User: The target is an XRE family transcriptional regulator from Eubacteriales, possibly just one domain of it.

Target sequence: MIELGEKLKALRTENHLRQDQVARLVNVEKSSISMYETGMRQPSYTTLVRLADVFNVTTDYLLGRKNSSPLDLSGLTAAEAEMINQLVASMTDKNRKLEELKR

Starting antibody Fv, with heavy (HC) and light (LC) chains each numbered sequentially: VH: QVQLVQSGAEVKKPGSSVKVSCKASGGSLGINNVSWVRQAPGQGLEWMGGIIRFFGTINYAQKFQGRVTITADESTSTAYMELSSLRSEDTAVYYCARLRYVFSRDDDGPYVTFIIWGQGTTVTVSS VL: QSALTQPASVSASPGQSITISCTGTSSDVGLLAAVSWYQQHPGKAPKLLIFDVDGPGSGVSHRFSGSKSGNTASLTISGLQAEDEADYYCASSINIYRQVFGTGTKVTVL

Modelled complex:
């Protein structure tokens, strides 16, 4: 599975954007973009959606989820979207651990 | 190679509606930031509106406000433009175009440019 | 009516240089902040030539160059070739919510 950080850096470079410009487009600190690209930190759901919009890609592409149904969170507050992000992360981690046990 | 492929030519009667599709193909292209531009015969390019997701907005040129509806379906990577209450003056080639964000050299922005265009869809409105 | 005015036509012989102007019809600040230029051959879709006043589009010949001075942006085509015969449009993105195209210029290669 390709890491999100590598995809974000490739997309940013392809779009001729600096890290600080991407940070302004998605309303985060420049250091956050650097952390996302190196894998030191994961973006919130809200930030992930904005990153997908900046680069004209789907969130499924960023997450490597070809079989996922799109999740429409457009009606949520930032706090609600963050709760969904934490839930998705928790469920994804659980599924990864289950897949490892099958090996 | 990213491409935008539009639906085929249409002949319509005055007062009807037309819905033009614009499908992104090749690679991992979303349709998050797409504009619609038309060109009447022998005329210049005219911006109609677009989906510009910077702060989650859809924007229409004032001239088309109330007659145009722009939508997108991420599951099929397809954008749509529907123009209602058609008149003979709406006879034109309709283009979709993918946007890219740009900052000026003074780091002002963001602005947009039209980096990839569909092949165009001819819509003819006649009685 | 467009807020960006271009000459209706420009012509020159092969090898010459031409300049196409794009002038704001309003004194509004920022109308030409991020001017782009598009080439359109007959029956074909427009193609990006220049973004942000003078930045070349992907794969665009260095014969195409852009500049801005005051309320006028310019596209220069040097070493004019037969395939440069096309319509040329400037466009302004005043902000992400407002886009406008210039009136268009037909370039004829004599």
């Amino acid at each position: 599975m390709i890491e999100l950080g590598e995809k974000l850096k490739a997309l940013r470079t392809e779009n001729h954007l600096r890290q600080d410009q991407v940070a302004r487009l998605v309303n985060v600190e420049k250091s956050s973009i650097s952390m996302y690209e190196t894998g030191m930190r994961q973006p919130s759901y809200t930030t992930l959606v904005r990153l997908a919009d900046v680069f004209n890609v789907t969130t499924d592409y960023l997450l490597g989820r070809k079989n996922s149904s799109p999740l429409d969170l457009s009606g949520l507050t930032a706090a609600e979207a963050e709760m969904i992000n934490q839930l998705v992360a928790s469920m994804t981690d659980k599924n990864r651990k289950l897949e490892e046990l099958k090996r | 190679q990213v491409q935008l492929v539009q639906s085929g030519a249409e002949v319509k009667k005055p007062g009807s509606s037309v819905k033009v599709s614009c499908k992104a193909s090749g690679g991992s292209l979303g349709i998050n930031n797409v504009s619609w531009v038309r060109q009447a015969p022998g005329q210049g390019l005219e911006w109609m509106g677009g989906i510009i997701r910077f702060f989650g907005t859809i924007n229409y040129a004032q001239k088309f406000q109330g007659r145009v509806t722009i939508t997108a379906d991420e599951s099929t990577s397809t954008a749509y433009m529907e123009l209602s209450s058609l008149r003979s003056e709406d006879t034109a080639v309709y283009y979709c175009a993918r946007l890219r964000y740009v900052f000026s050299r003074d780091d002002d922005g963001p602005y947009v440019t039209f980096i990839i265009w569909g092949q165009g869809t001819t819509v003819t409105v006649s009685s | 009516q467009s807020a960006l005015t271009q000459p209706a036509s420009v012509s020159a012989s092969p090898g010459q240089s031409i300049t196409i102007s794009c002038t704001g019809t309003s004194s509004d600040v920022g109308l030409l902040a991020a001017v782009s230029w598009y080439q359109q051959h007959p029956g074909k879709a427009p193609k990006l030539l220049i973004f942000d006043v003078d930045g070349p589009g992907s794969g665009v010949s260095h014969r195409f160059s852009g500049s801005k001075s005051g309320n006028t942006a310019s596209l220069t085509i040097s070493g004019l070739q037969a395939e440069d015969e096309a319509d040329y449009y400037c466009a302004s993105s005043i902000n992400i919510y407002r886009q406008v195209f210039g009136t268009g210029t037909k370039v004829t290669v004599l």

Reply: All structures here are computed, and each effect comes from a model's rating of the interface, not from measurement.

User: What does swapping HC Arg100 to Ile in CDR-H3 do?

Reply: The starting design has no reliable pose, so Arg100 has no known partners. Computed binding goes down. The variant's placement is also uncertain, leaving no contacts to explain why.

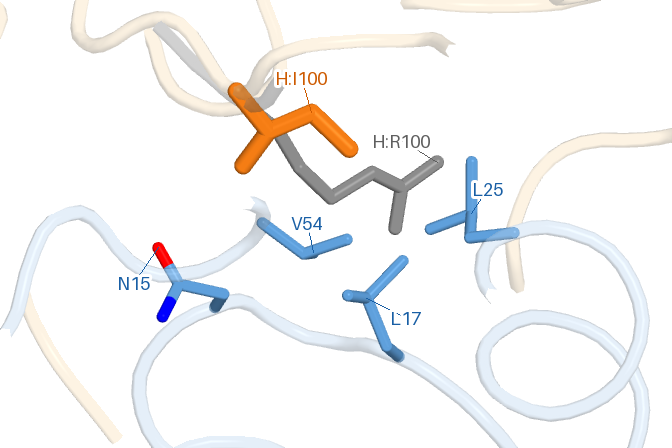
HC Arg100 to Ile near target Asn15, Leu17, Leu25 and Val54, with the old side chain gray, the new one orange and target residues blue. The close-ups each come from a single predicted structure, whose polar contacts are dashed; the description keeps to bonds found in a majority of the models.

User: How about HC Leu99 to Gly, Tyr101 to Phe, Phe103 to Glu and Asp107 to Phe?

Reply: These CDR-H3 residues likewise have no dependable contacts. The predicted effect is negative, the pose remains unsettled, and no single swap can be blamed.

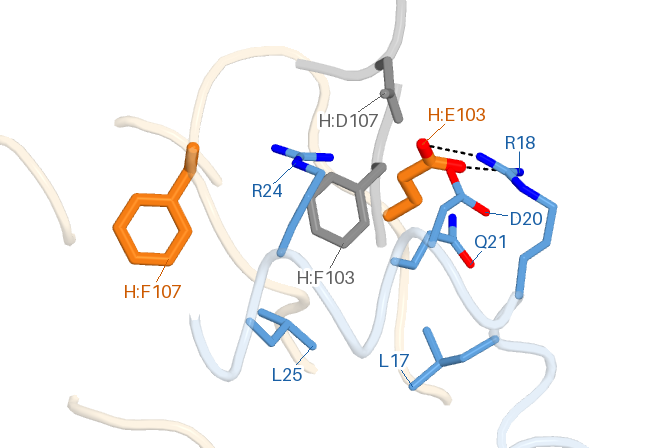
HC Phe103 to Glu and Asp107 to Phe near target Leu17, Arg18, Gln21, Arg24 and Leu25.

User: And HC Ser28 to Val, in CDR-H1?

Reply: What Ser28 touches is unclear. Computed binding is about the same, still without a trustworthy pose, so the starting design remains the baseline.

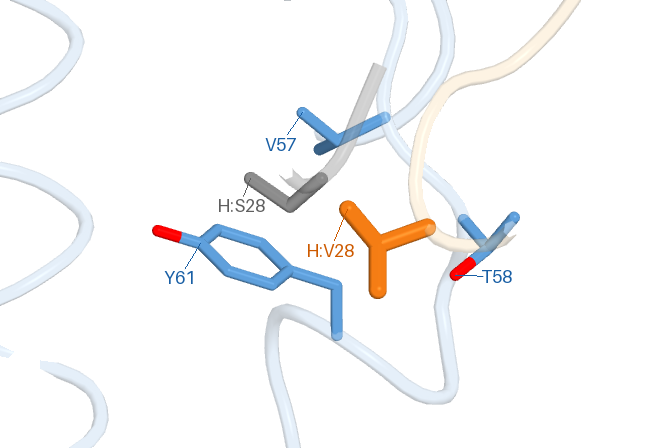
HC Ser28 to Val near target Val57, Thr58 and Tyr61.

User: What about HC Leu29 to Ser in CDR-H1 with Phe54 to Leu in CDR-H2?

Reply: Neither old residue can be placed against the target. Computed binding goes up sharply, and this becomes the baseline. A credible pose emerges: HC Ser29 grazes target Thr58, while HC Leu54 nestles against the target's helical residues Leu25, Arg50, Asp53 and Val54. Leucine may fit there better than a bulky ring, though the swaps share the credit.

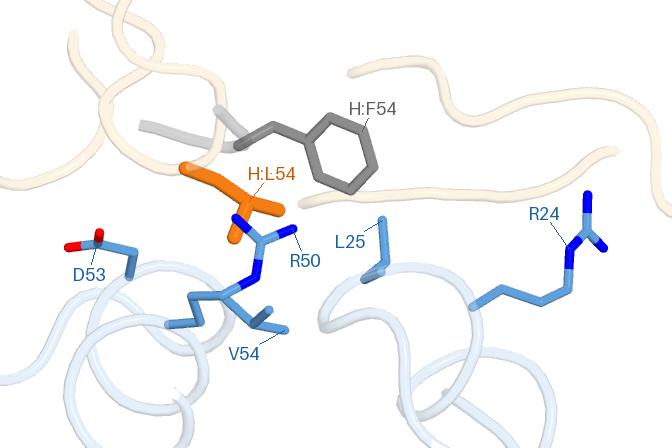
HC Phe54 to Leu among target Arg24, Leu25, Arg50, Asp53 and Val54.

User: Suppose we swap HC Ser28 to Phe, Ser29 to Arg, Leu54 to Arg and Arg100 to Tyr?

Reply: Ser29 and Leu54 sit as just described, HC Ser28 rests on target Val57 and Tyr61, and HC Arg100 meets target Asn15. The set is predicted to destabilize the complex, and the pose shifts. HC Arg29 hydrogen-bonds to target Asn56 and Tyr61, and HC Tyr100 to target Asn15. However, HC Phe28 finds no lasting partner, and HC Arg54 keeps only target Asp53, now with a salt bridge. The added polar bonds may not repay the lost nonpolar packing.

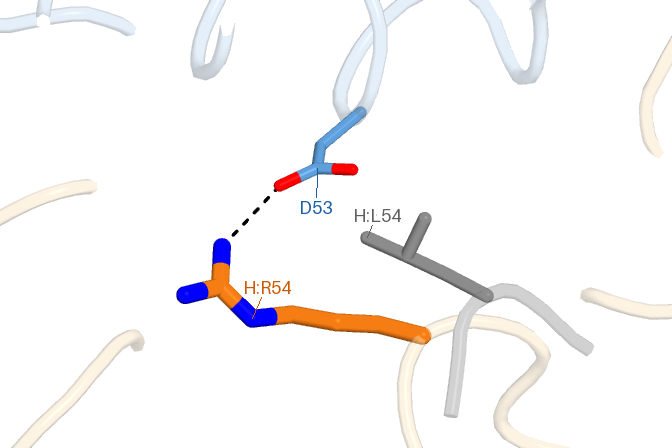
HC Leu54 to Arg beside target Asp53.

User: What follows from HC Gly27 to Asp, Ser28 to Thr, Gly30 to Ser and Arg53 to Ser?

Reply: Gly27 has no stable contact, and Ser28 lies on target Val57 and Tyr61. HC Gly30 bonds backbone to backbone with target Asn56, and HC Arg53 leans on target Asp53. Computed binding goes down. HC Asp27 skims target Thr58 and Asn67, while HC Thr28 and Ser30 add hydrogen bonds to the backbone of target Thr58 and Val57. But HC Ser53 hardly reaches target Asp53, and HC Asn32 and Asn33 lose contacts along target Asn56 and Val57. Disturbing that network could be the cost.

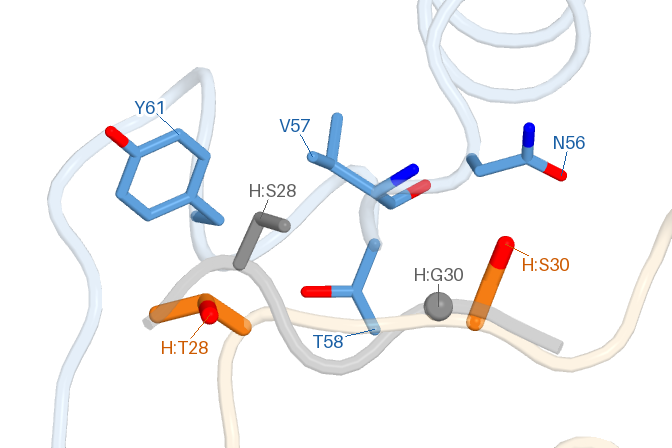
HC Ser28 to Thr and Gly30 to Ser along target Asn56, Val57, Thr58 and Tyr61.

User: What does HC Asn33 to Met do alone?

Reply: This CDR-H1 asparagine hydrogen-bonds to target Asn56 and to the backbone of target Asp53. The predicted effect is strongly negative. Met33 retains only its backbone bond to target Asn56. HC Leu99 loses its bond to that residue, although HC Ile31 and Asn32 gain some. Methionine cannot reproduce the amide's hydrogen bonds, which probably anchor the loop.

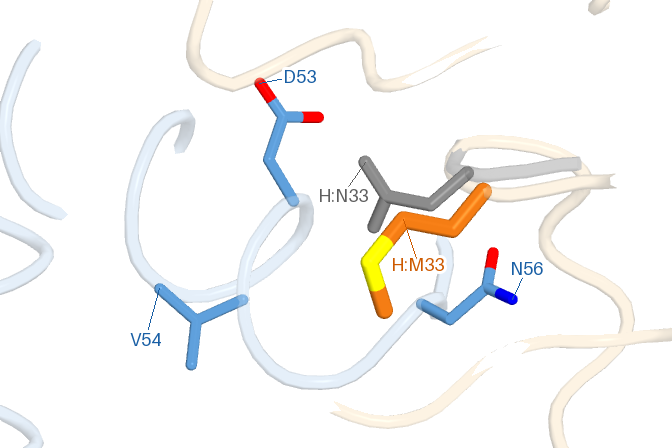
HC Asn33 to Met near target Asp53, Val54 and Asn56.

User: How do HC Phe55 to Tyr, Arg98 to Lys, Phe103 to Ile and Gly109 to Ser fare?

Reply: HC Phe55 brushes target Leu25, and HC Gly109 target Arg24. HC Arg98 lies against target Asn56 and bonds to its backbone, while HC Phe103 covers target Leu17, Gln21, Arg24 and Leu25. Computed binding goes down steeply, and no reliable pose survives. Losing the broad ring or arginine's bonding geometry might be responsible, but neither is isolated.

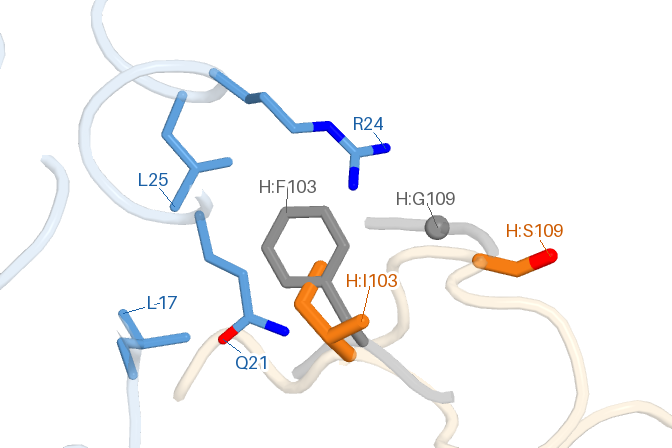
HC Phe103 to Ile and Gly109 to Ser near target Leu17, Gln21, Arg24 and Leu25.

User: And HC Arg53 to Lys?

Reply: This CDR-H2 arginine rests against target Asp53. The predicted effect is roughly neutral, so the baseline stays. Lysine keeps that contact and forms a salt bridge, suggesting that either long, positive side chain suits the acidic partner.

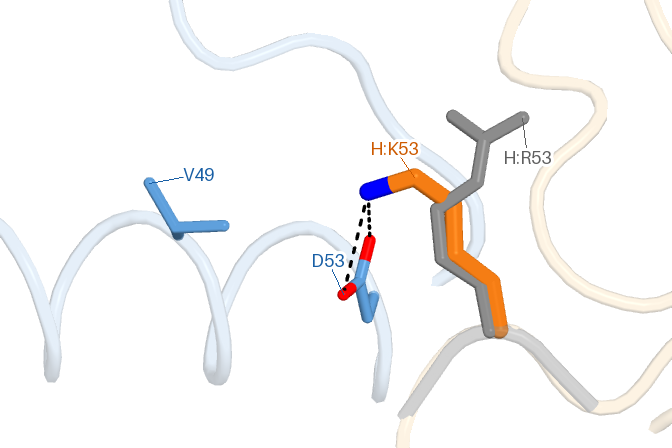
HC Arg53 to Lys near target Val49 and Asp53.

User: What about HC Tyr101 to Leu with LC Asp54 to Ser?

Reply: HC Tyr101 presses on target Leu25 and Val54, whereas LC Asp54, in CDR-L2, has no consistent contact. The pair is predicted to destabilize the complex greatly, and the pose becomes uncertain. Loss of the aromatic ring is the likelier cause, although an indirect LC effect is possible.

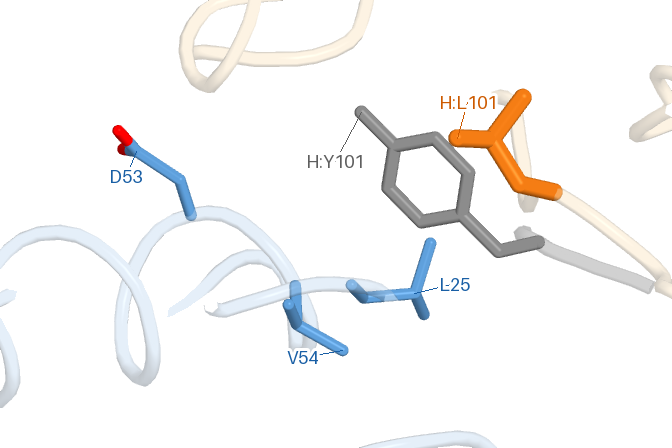
HC Tyr101 to Leu near target Leu25, Asp53 and Val54.

User: What happens with HC Leu54 to Asn and Phe55 to Pro?

Reply: Leu54 sits among target Leu25, Arg50, Asp53 and Val54, with HC Phe55 at the edge of target Leu25. Computed binding goes down heavily. The antibody docks differently, and neither new residue holds onto the target. A polar amide probably suits that partly greasy site poorly, and proline may distort CDR-H2.

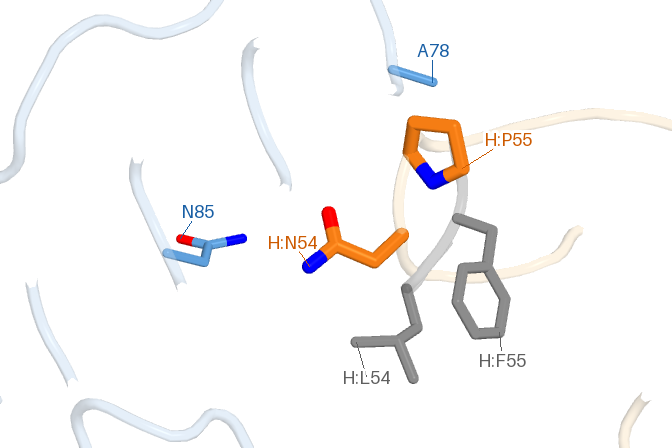
HC Leu54 to Asn and Phe55 to Pro, with target Ala78 and Asn85.

User: How about HC Ser29 to Thr, Leu99 to Ile, Tyr101 to His and Asp107 to Ser?

Reply: HC Ser29 grazes target Thr58, HC Leu99 bonds through its backbone to target Asn56, and HC Tyr101 spans target Leu25 and Val54. HC Asp107, though near target Asp20, salt-bridges target Arg18 and hydrogen-bonds to Gln21 and Arg24.

The predicted effect is negative and large. HC Thr29 and Ile99 both bond to target Asn56, and HC Asp108 picks up target Arg24. Yet HC Ser107 disengages, HC His101 loses target Val54, and HC Ser28 loses target Val57. The smaller, more polar ring and the missing acid are both plausible causes.

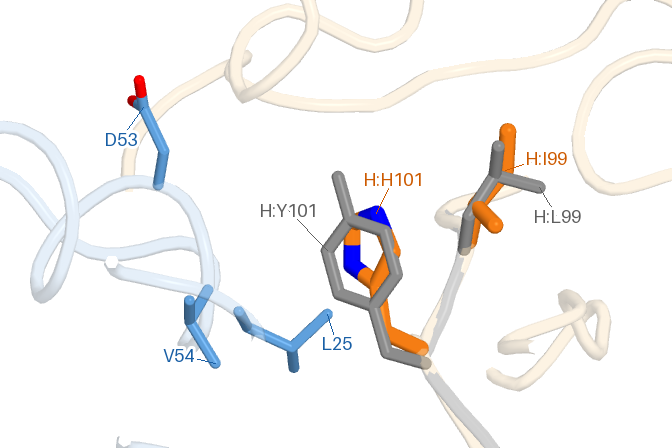
HC Tyr101 to His and Leu99 to Ile near target Leu25, Asp53 and Val54.

User: And HC Tyr101 to Phe by itself?

Reply: Tyrosine's partners are again target Leu25 and Val54. This swap is predicted to stabilize the complex and joins the baseline. Phenylalanine touches the same residues, so the contacts alone don't explain the gain. Perhaps the nonpolar patch favors a full aromatic ring without a hydroxyl to bury.

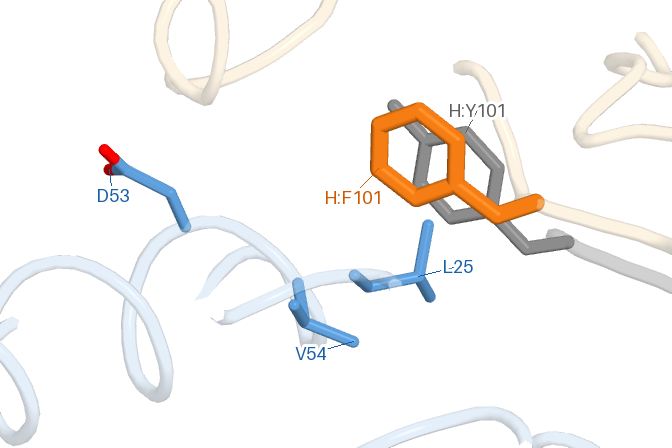
HC Tyr101 to Phe near target Leu25, Asp53 and Val54.

User: What comes of HC Arg100 to Met, Asp107 to Thr, Gly109 to Pro and Tyr111 to Arg?

Reply: HC Arg100 meets target Asn15, and HC Asp107 engages target Arg18, Gln21 and Arg24. HC Gly109 just reaches target Arg24, while HC Tyr111 has no regular partner. Computed binding goes down markedly, leaving no dependable pose. Proline could reshape CDR-H3, and the altered charges could sit badly near the target's arginines, but these possibilities cannot be separated.

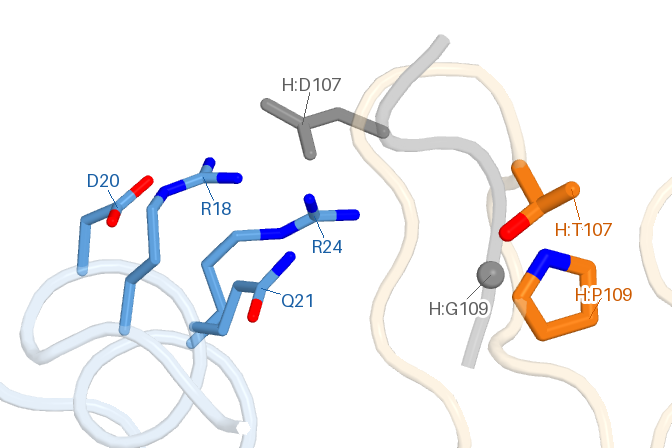
HC Asp107 to Thr and Gly109 to Pro near target Arg18, Asp20, Gln21 and Arg24.

User: What about HC Arg53 to Lys, Asp106 to Glu and Gly109 to Glu, with LC Gly57 to Glu?

Reply: In this baseline, HC Arg53 salt-bridges target Asp53 and HC Gly109 brushes target Arg24. HC Asp106 and LC Gly57 lack steady contacts. The predicted effect is positive, and all these swaps carry forward.

HC Lys53 keeps the bridge, while HC Glu106 and LC Glu57 remain unengaged. HC Glu109 and Asp108 now both salt-bridge target Arg24, as HC Asp107 leaves target Arg18, Gln21 and the like-charged Asp20. Since the lysine swap was neutral alone, this regrouping of acids is a plausible source of the gain.

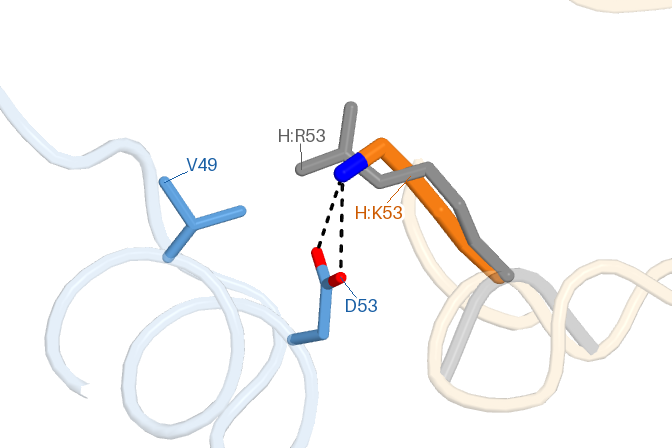
HC Arg53 to Lys near target Val49 and Asp53.

User: Which design is best overall, and what does this target want?

Reply: That round gives the best design, with a confidently modelled interface and computed binding far above the start: VH: QVQLVQSGAEVKKPGSSVKVSCKASGGSSGINNVSWVRQAPGQGLEWMGGIIKLFGTINYAQKFQGRVTITADESTSTAYMELSSLRSEDTAVYYCARLRFVFSREDDEPYVTFIIWGQGTTVTVSS VL: QSALTQPASVSASPGQSITISCTGTSSDVGLLAAVSWYQQHPGKAPKLLIFDVDGPESGVSHRFSGSKSGNTASLTISGLQAEDEADYYCASSINIYRQVFGTGTKVTVL

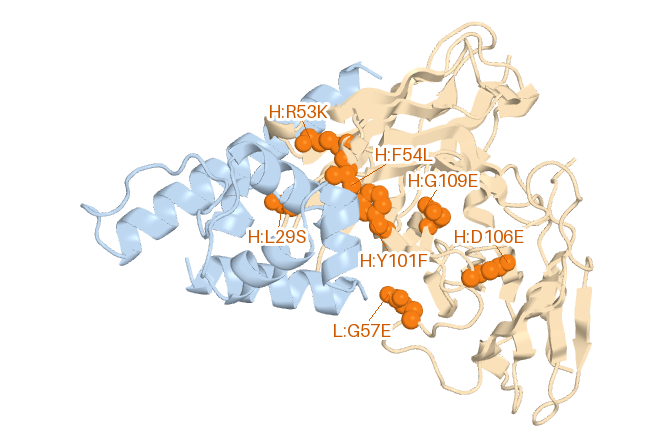
The whole final complex, with the target pale blue, the binder pale orange and side chains that differ from the start as orange spheres.

The predictions favor nonpolar side chains around target Leu25: leucine at HC 54 and phenylalanine at HC 101, both also reaching target Val54, plus HC Phe103 extending to target Leu17. Around target Asn56 they favor hydrogen bonding, from HC Asn33 especially, alongside HC Asn32, Arg98 and the Leu99 backbone.

Target Asp53 suits lysine or arginine at HC 53, and target Arg24 appears to suit acids at HC 108 and 109. HC Ser28 on target Val57 and Tyr61, HC Arg100 on target Asn15, and LC framework Phe51 on target His16 complete the interface.

The predictions argue most directly against replacing the HC Asn33 amide with methionine. Less certainly, because those swaps came in groups, they disfavor polar residues at HC 54, smaller side chains at HC 101 or 103, and proline at HC 55 or 109.